The target is a Roadblock/LAMTOR2 domain-containing protein from Neptuniibacter. The site combines the face of a helix with the exposed edge of a neighboring β-sheet.

Target sequence: MNELLSRVDKPGVIECSCLLKGKEILVTSFTKDYKSYETVGKQAFLYVFQSAVKNHSRHNEAHLHIGDMRLSGFKLKPGLVLVCLSKKDANIMKVRHNMHEFYRMFLQSRVKKSLTT

Starting minibinder, 80 residues: NSDEEENIASLEVQSDGSLKGKVSLKSYKKFAELLDELAKEDPEGKDFFLSIKEFAEEELNKAISSGAKSFLFDVKLEIV

This is the structural model for those sequences.
């Protein structure tokens, strides 16, 4: 489980991450110090990606700037969202690159098999 | 100009569902009221708006505990 997140976590780019399936966090590298960010990120990306009205939308990426951090969400498939935490001064293009690389790996059978149950 | 500057407790929902907000220490109660009103108008976002309120309250309490004289909190949801 944590091996999946090590593919996206990168100090100075993505400090920690989690996988959100429906309303549940399947796996997380968020520590206690970042728990409030995990909670608000979960609710933000449930609102954006998993509400009944918004789930047929073409949007697959959103960013919540809150406090001194940034939460980035990427819809891997309906009902499965990658949530990443970065510092506001982290390069957003590097953050997005890591998330998009994880998405490409998710589309490959190895990562996709690990997340489908 | 004071009316313009006193709109520090602001919350704006865009047509695509993105959100932009800003709050100062003196205006937290007004900001919380705006989030409560938004939760009534958009029940699907209720949990999200309440989580923003709780996050801002924790940040406010941390600022007070550290002896800060001022506090400015920004929130922006950006949908790509």
């Amino acid at each position: 489980m944590n091996e999946l997140l090590s593919r996206v976590d990168k100090p100075g780019v993505i400090e920690c991450s989690c996988l959100l399936k429906g309303k549940e966090i399947l796996v997380t590298s968020f520590t206690k110090d970042y728990k409030s960010y995990e909670t608000v990120g979960k609710q933000a990306f449930l609102y954006v990606f998993q509400s009944a009205v918004k789930n047929h939308s073409r949007h697959n990426e959103a960013h919540l700037h809150i406090g001194d951090m940034r939460l980035s969400g990427f819809k891997l498939k309906p009902g499965l969202v990658l949530v990443c935490l970065s510092k506001k001064d982290a390069n957003i293009m590097k953050v997005r690159h890591n998330m998009h690389e994880f998405y490409r790996m998710f589309l490959q059978s190895r990562v996709k098999k690990s997340l489908t149950t | 100009n004071s009316d313009e500057e006193e709109n520090i407790a602001s919350l704006e929902v865009q047509s695509d569902g993105s959100l932009k907000g800003k709050v100062s220490l003196k205006s937290y109660k007004k900001f919380a009221e705006l989030l409560d009103e938004l939760a009534k108008e958009d029940p699907e976002g209720k949990d999200f708006f309440l989580s923003i309120k709780e996050f801002a309250e924790e940040e406010l309490n941390k600022a007070i505990s550290s002896g800060a004289k001022s506090f400015l909190f920004d929130v922006k949801l950006e949908i790509v």

In the starting complex, the binder's helix 2 lays F48, F49, S51 and F55 against a target helix that includes V40, Q43, A44 and Y47. The binder's strand 3 extends the target's sheet through backbone hydrogen bonds to target H63 and H65, while its side chains meet target V48, L64 and I66.

All structures and all effects of edits here are computed predictions, not measurements. Each trial edits the best binder so far, called the template, and is compared with it.

## Trial 1: Position 47

Does D47N improve binding, or is it a liability? Neither; it is predicted to be neutral. On helix 2, the aspartate only grazes target Q43, whereas the asparagine rests against it. Removing the charge and making this closer contact brings no evident benefit, so the template keeps D47.

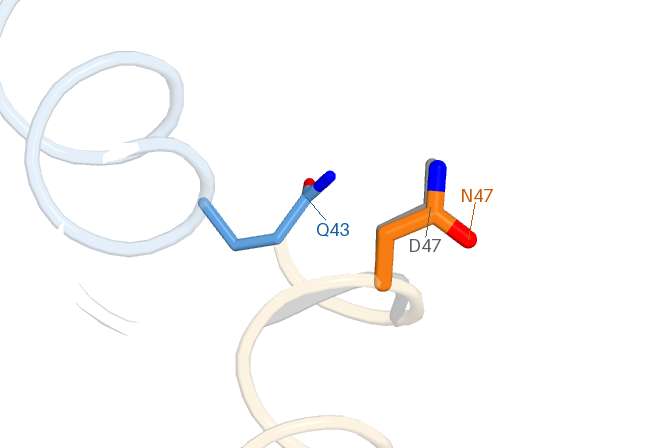
D47N beside target Q43, with the old side chain in gray, the new one in orange and the target's residues in blue. These views use one predicted model apiece and draw its polar contacts as dashes; only those that persist from model to model count as bonds in the text.

## Trial 2: Positions 55 and 79

Is binding impaired by F55S with I79Y? Yes, predicted binding is severely impaired. In the template, F55 on helix 2 covers target S36, Y37, V40 and I66, and I79 on strand 3 meets target V48 and H59. The variant cannot be placed reliably, so its contacts are unknown. Serine probably leaves a hydrophobic patch uncovered, and tyrosine may be too large for the isoleucine's place. Either could be responsible, and neither is kept.

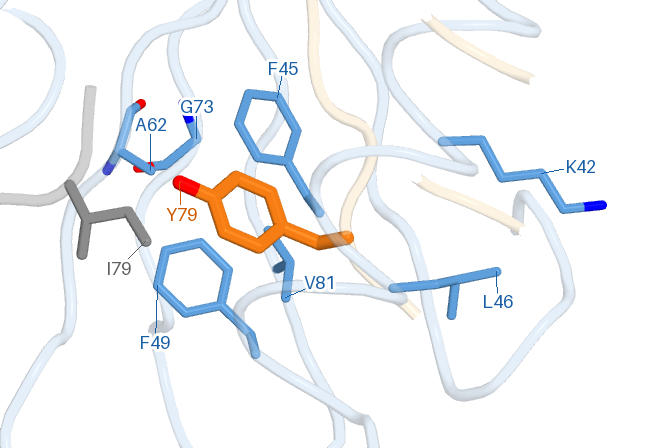
I79Y, with the variant laid onto the template's pose, among target K42, F45, L46, F49, A62, G73 and V81.

## Trial 3: Position 32

Does A32I help, hurt or make no difference? It makes essentially no difference to modelled binding. Neither residue at this helix 1 position holds a contact with the target. Binder F55 picks up a contact with target G67, without apparent gain, and the template stays as it is.

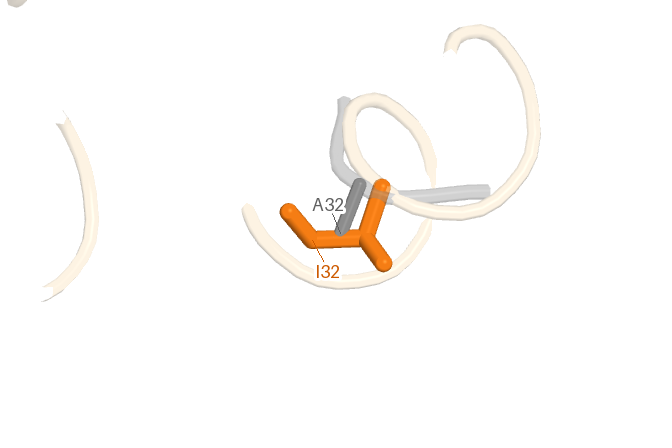
A32I, with no target residue near enough to draw.

## Trial 4: Positions 44 and 48

Do E44R and F48I impair binding to the target? Yes, computed binding is greatly impaired. Both edits lie on helix 2. E44 hydrogen-bonds to target S51, whereas arginine only brushes target Y47 and S51. F48 lies against target Q43, A44, Y47 and L64, and isoleucine keeps all but L64.

Binder D42 also loses its hydrogen bond and packing with target Y47, and a new backbone bond from binder D74 to target G67 does not compensate. A branched side chain may be a poor substitute for a flat ring here, though the paired edits leave the cause open. Both are dropped.

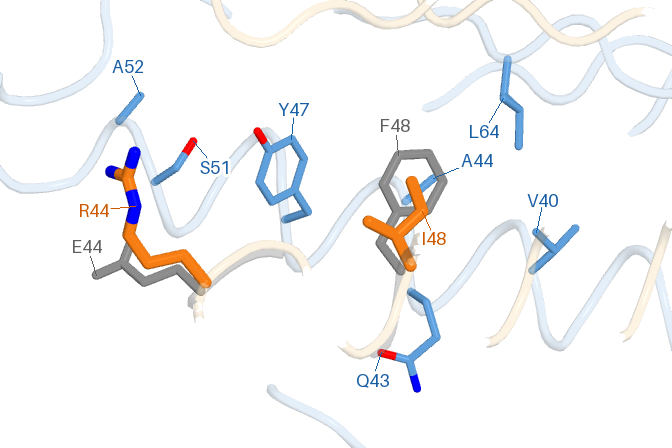
F48I and E44R with target V40, Q43, A44, Y47, S51, A52 and L64.

## Trial 5: Positions 44 and 47

How does the variant with E44K and D47R fare against the target, compared with the template? It fares about equally in the prediction. Lysine trades the glutamate's hydrogen bond to target S51 for contact with target V53, and arginine, like the aspartate, only skims target Q43. Neither negative charge seems essential, which makes F48I the likelier source of the loss in trial 4. The template is unchanged.

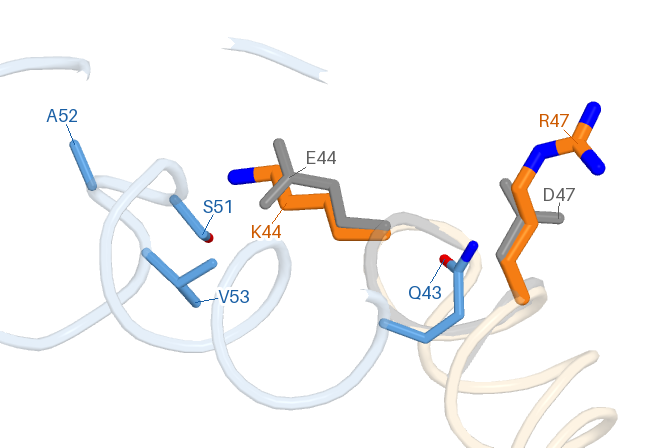
E44K and D47R with target Q43, S51, A52 and V53.

## Trial 6: Positions 73 and 77

How do F73M and L77F look for binding? Poor; predicted binding deteriorates sharply. On strand 3, F73 rests on target I66 and G67, but methionine scarcely reaches G67. L77 sits against target V48 and L64, and phenylalanine adds target A44.

Elsewhere, binder E44 swaps its bond to target S51 for a salt bridge with target K54, and binder I52 and E78 settle against target V40 and H65, respectively. Added contacts do not guarantee a better fit: the lost ring at 73, crowding at 77, or both may outweigh them. Neither edit is kept.

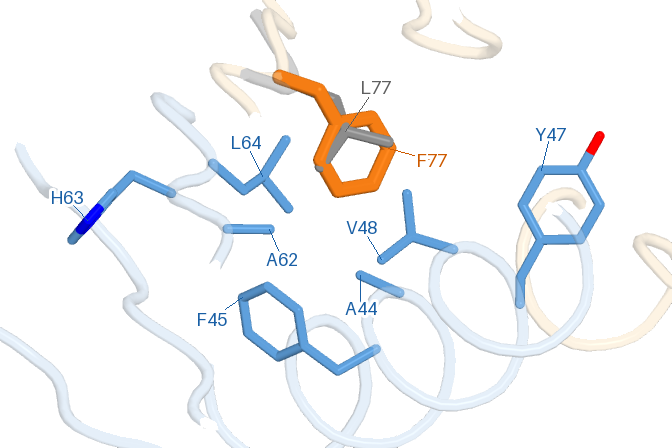
L77F among target A44, F45, Y47, V48, A62, H63 and L64.

## Trial 7: Positions 51 and 77

Does S51L with L77Y improve binding, or is it a liability? It is a major predicted liability. S51 on helix 2 fits against target V40 and Q43, and L77 against target V48 and L64. The variant has no dependable docked structure. Both replacements are larger and may hold the surfaces apart, and tyrosine also brings a hydroxyl into nonpolar surroundings. The template stands.

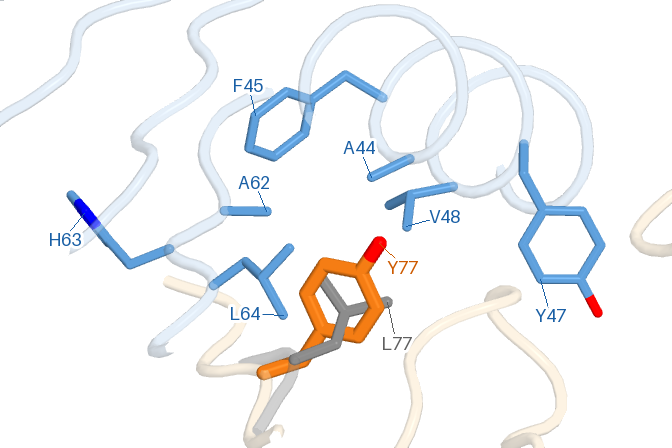
L77Y among target A44, F45, Y47, V48, A62, H63 and L64.

## Trial 8: Position 48

Is binding impaired by F48R? Yes, it is expected to be badly impaired, and here a single edit is responsible. The phenylalanine nestles among target Q43, A44, Y47 and L64, while the arginine variant finds no convincing position on the target. The likely reason is the cost of burying a charge where a nonpolar ring fits. F48 stays.

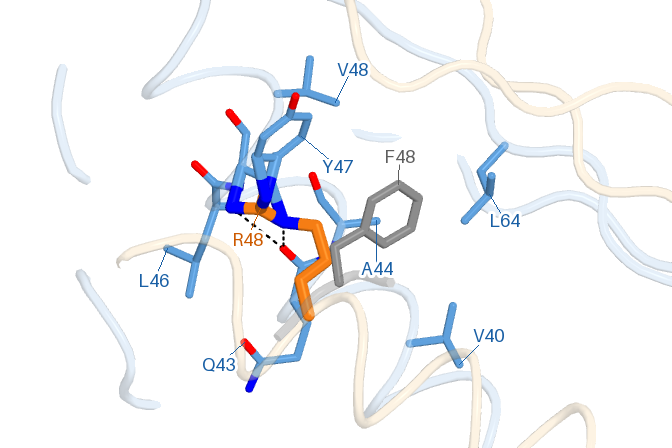
F48R among target V40, Q43, A44, L46, Y47, V48 and L64.

## Trial 9: Positions 52 and 78

Do I52E and E78K help, hurt or make no difference? They hurt modelled binding a great deal, and the binder's placement becomes uncertain. I52 on helix 2 only grazes target V40, but glutamate there may disturb the binder's hydrophobic packing. E78 on strand 3 pairs its backbone with target H63 and hydrogen-bonds to target H65, a bond lysine may not reproduce. The two effects cannot be separated, and both edits are discarded.

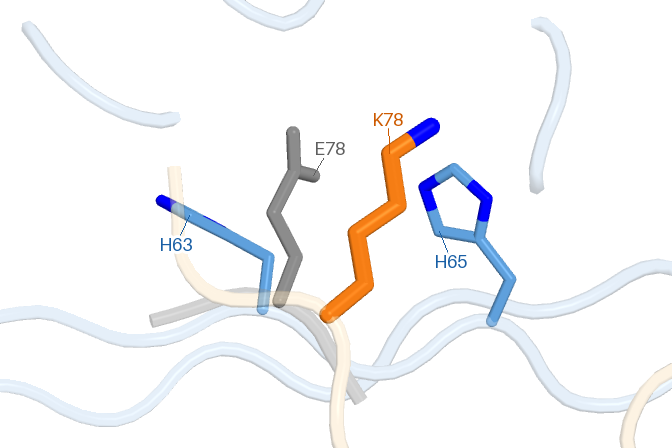
E78K beside target H63 and H65.

## Trial 10: Position 66

Does S66K impair binding to the target? No; predicted binding is left intact. This part of helix 2 makes no lasting target contact with either serine or lysine, so the added charge presumably faces solvent. The edit is not carried forward.

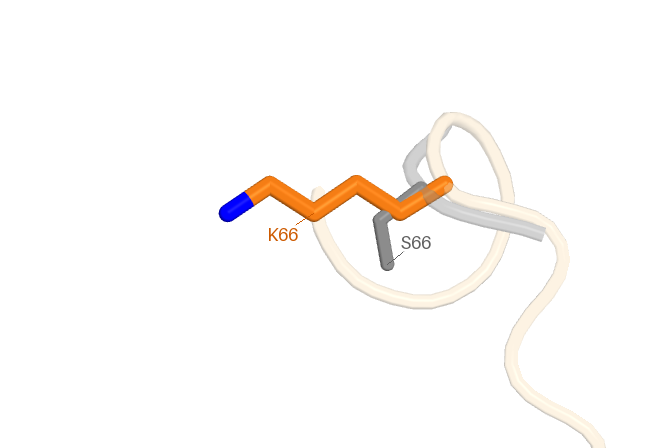
S66K, with no target residue close enough to show.

## Trial 11: Position 47

How does the D47P variant fare compared with the template? It is predicted to fare about equally. Proline, like aspartate, only brushes target Q43. Proline often breaks helices, but this position is near the start of helix 2, where its missing backbone NH probably costs little. The template keeps D47.

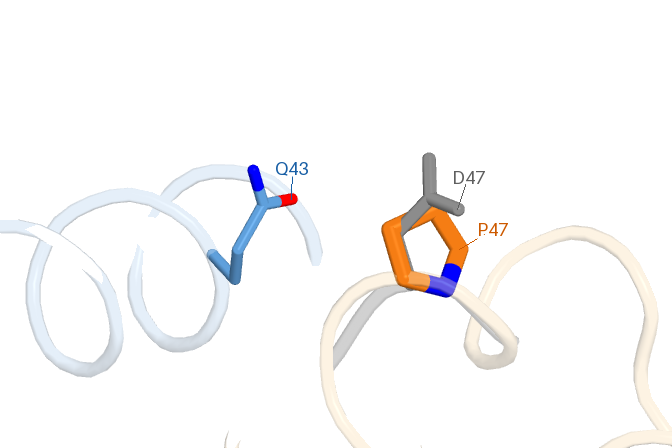
D47P beside target Q43.

## Trial 12: Position 27

How does S27G look for binding? Promising: predicted binding improves. Neither serine nor glycine at this helix 1 position has a stable contact with the target, so the contacts do not explain the gain. An effect on the binder's own fold is possible. S27G becomes part of the template.

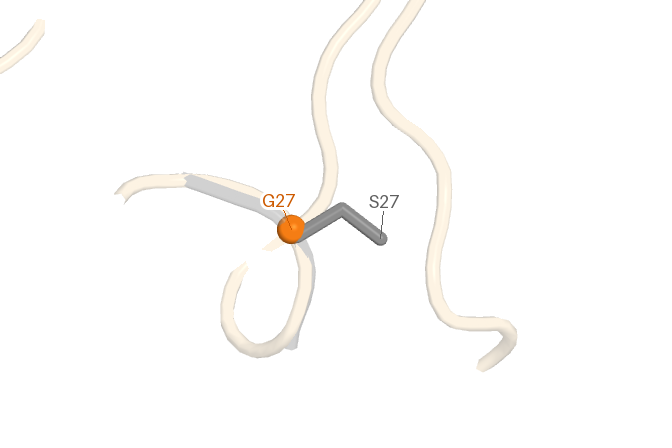
S27G, with no target residue within drawing range.

## Trial 13: Positions 15 and 77

Does S15W with L77W improve binding, or is it a liability? It is a serious liability for computed binding. Loop position 15 has no regular target contact before or after. At 77, tryptophan keeps the leucine's contacts with target V48 and L64 and spreads to target A44, F45, A62 and H63. Binder S51 gains contact with target T39, and binder E78 gains packing with target H63 and a salt bridge to target R70.

However, binder K76 and I79 lose their packing with target H65 and V48, respectively, and binder V80 loses its backbone bond to target E61. This suggests that the bulky ring distorts the strand pairing, although S15W may contribute. Both edits are dropped.

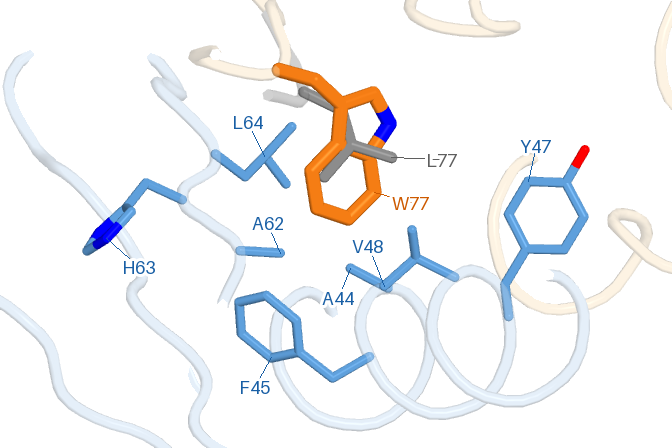
L77W among target A44, F45, Y47, V48, A62, H63 and L64.

## Trial 14: Positions 16 and 76

Is binding impaired by D16Q with K76F? No, it is preserved in the prediction. In the loop, glutamine just reaches target H59, where aspartate has no steady partner. On strand 3, phenylalanine keeps both the lysine's backbone bond and its packing with target H65, plausibly because the backbone matters more here than the side chain. Binder L77 also gains contact with target Y47, but the template is not replaced.

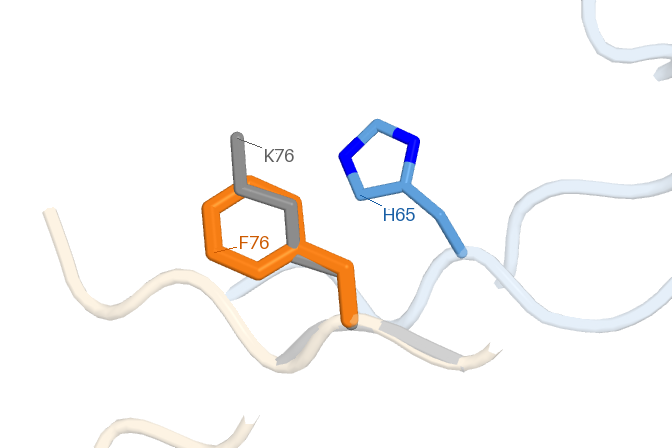
K76F beside target H65.

## Trial 15: Position 20

Does K20T help, hurt or make no difference? It is neutral for modelled binding. Threonine generally suits β-strands, but neither it nor lysine engages the target from this spot on strand 2. K20 remains.

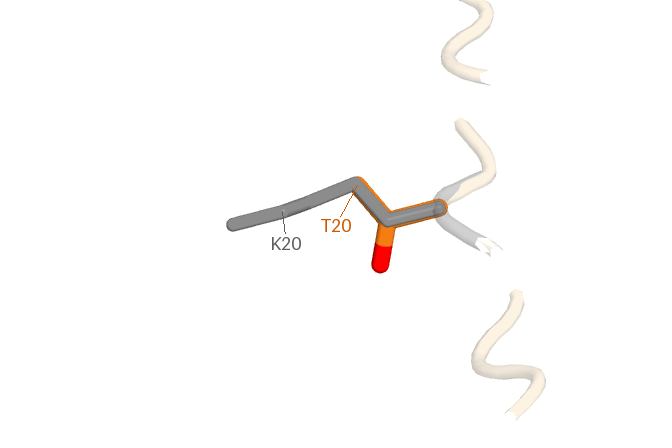
K20T, with no target residue near enough to draw.

## Trial 16: Position 8

Does I8T impair binding to the target? Yes, predicted binding is impaired. This loop position holds no target contact as either isoleucine or threonine, so the interface offers no direct explanation. The smaller, more polar residue may weaken packing within the binder. I8 is retained.

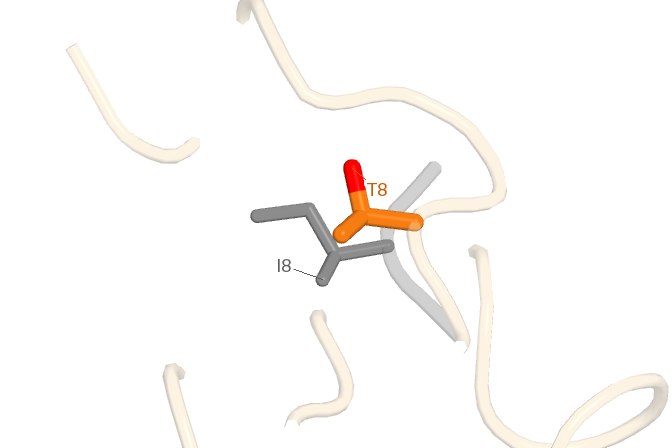
I8T, with no target residue close enough to show.

## Trial 17: Position 48

How does the F48Y variant fare compared with the template? Its computed binding is about equal. Tyrosine keeps the contacts with target Q43, A44 and Y47 but not L64, and binder K76 stops leaning on target H65. Isoleucine at 48 keeps those same partners in trial 4, so an aromatic ring seems to matter more than reaching target L64. The template keeps F48.

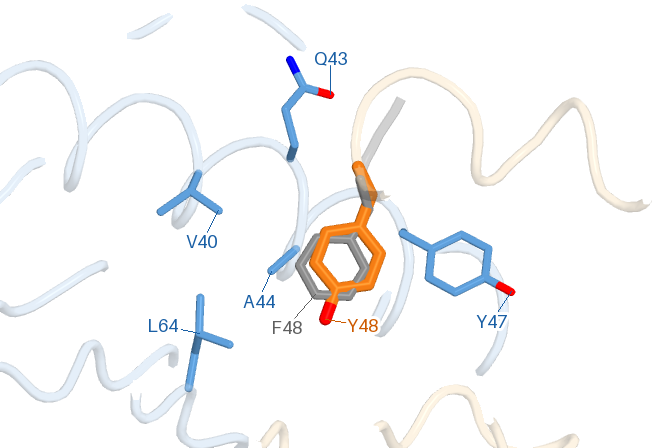
F48Y among target V40, Q43, A44, Y47 and L64.

## Trial 18: Positions 15 and 23

How do S15P and V23T look for binding? Promising: modelled binding improves. Proline lightly touches target K54, where serine has no consistent contact. Position 23, on strand 2, has no steady target partner in either form, and binder F55 extends its contact to target G67. Proline may stiffen the loop in a useful shape, but these small contact changes explain little, and neither edit can be credited alone. Both enter the template.

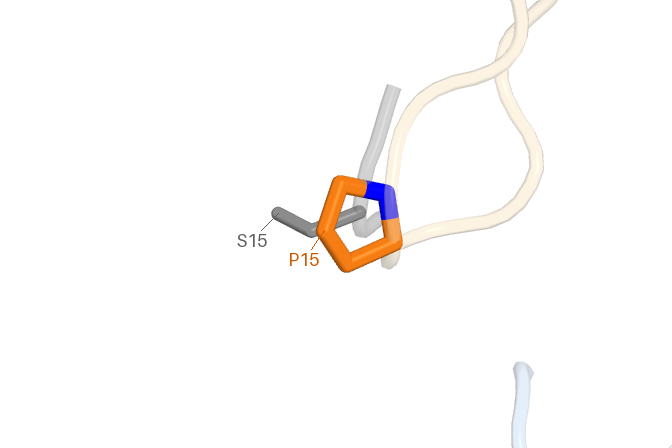
S15P, with no target residue within drawing range.

## Trial 19: Positions 42 and 45

Does D42E with G45A improve binding, or is it a liability? Neither; the predicted effect is neutral. In the loop before helix 2, glutamate keeps the aspartate's salt bridge to target K54 but gives up its hydrogen bond and packing with target Y47. On helix 2, alanine rests against that tyrosine, which glycine only grazes.

Target Y47 also gains a backbone hydrogen bond from binder G17 and contact with binder L77 while losing binder F49, and binder F48 leaves target L64. Gains and losses appear to cancel, and neither edit is kept.

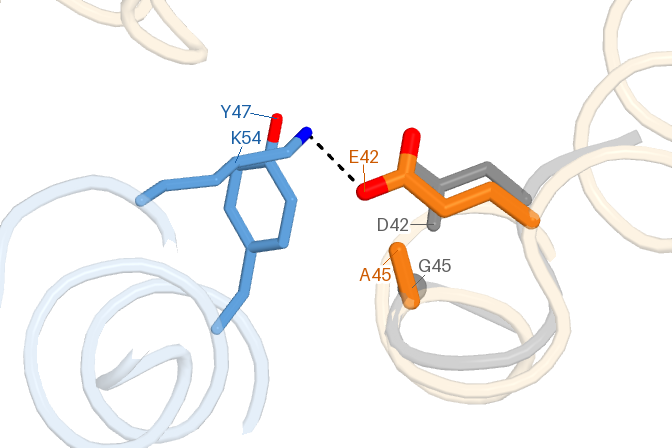
D42E and G45A with target Y47 and K54.

## What the target wants

The best design comes from trial 18 and carries S15P, V23T and S27G. Its predicted binding is far better than the starting design's, and its interface is modelled with confidence.

Final sequence: NSDEEENIASLEVQPDGSLKGKTSLKGYKKFAELLDELAKEDPEGKDFFLSIKEFAEEELNKAISSGAKSFLFDVKLEIV

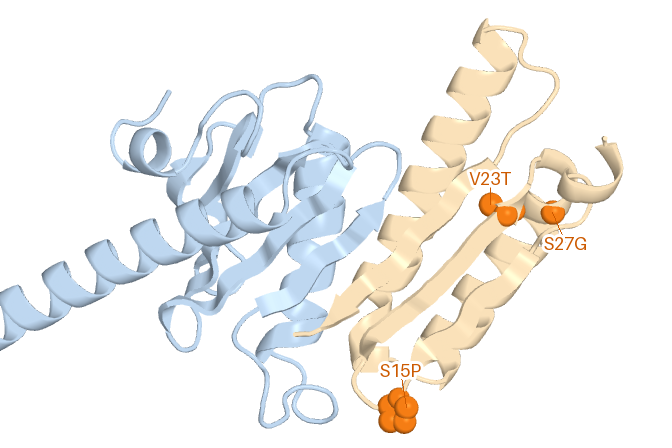
The whole final complex, with the target in pale blue, the binder in pale orange and the side chains that differ from the start as orange spheres.

The predictions favor a binder that covers the target's helix with a largely hydrophobic helix of its own. Binder position 48 calls for an aromatic ring, phenylalanine or tyrosine, against target Q43, A44 and Y47. Paired edits also suggest keeping a large hydrophobic residue at 55, a small one at 51 and a nonpolar one at 52.

Along the sheet, the favored design pairs the backbones of binder positions 76, 78 and 80 with target H65, H63 and E61. It has phenylalanine at 73, glutamate at 78 and medium aliphatic side chains at 77 and 79, preferences that again rest on paired edits. Binder positions 44, 47 and 76 accept quite different side chains. The predicted gains come from outside the main interface, with glycine at 27 and with proline at 15 alongside threonine at 23.

The predictions argue against arginine at binder position 48, threonine at 8 and aromatic bulk at 77, where every such variant, each carrying a second edit, fares far worse.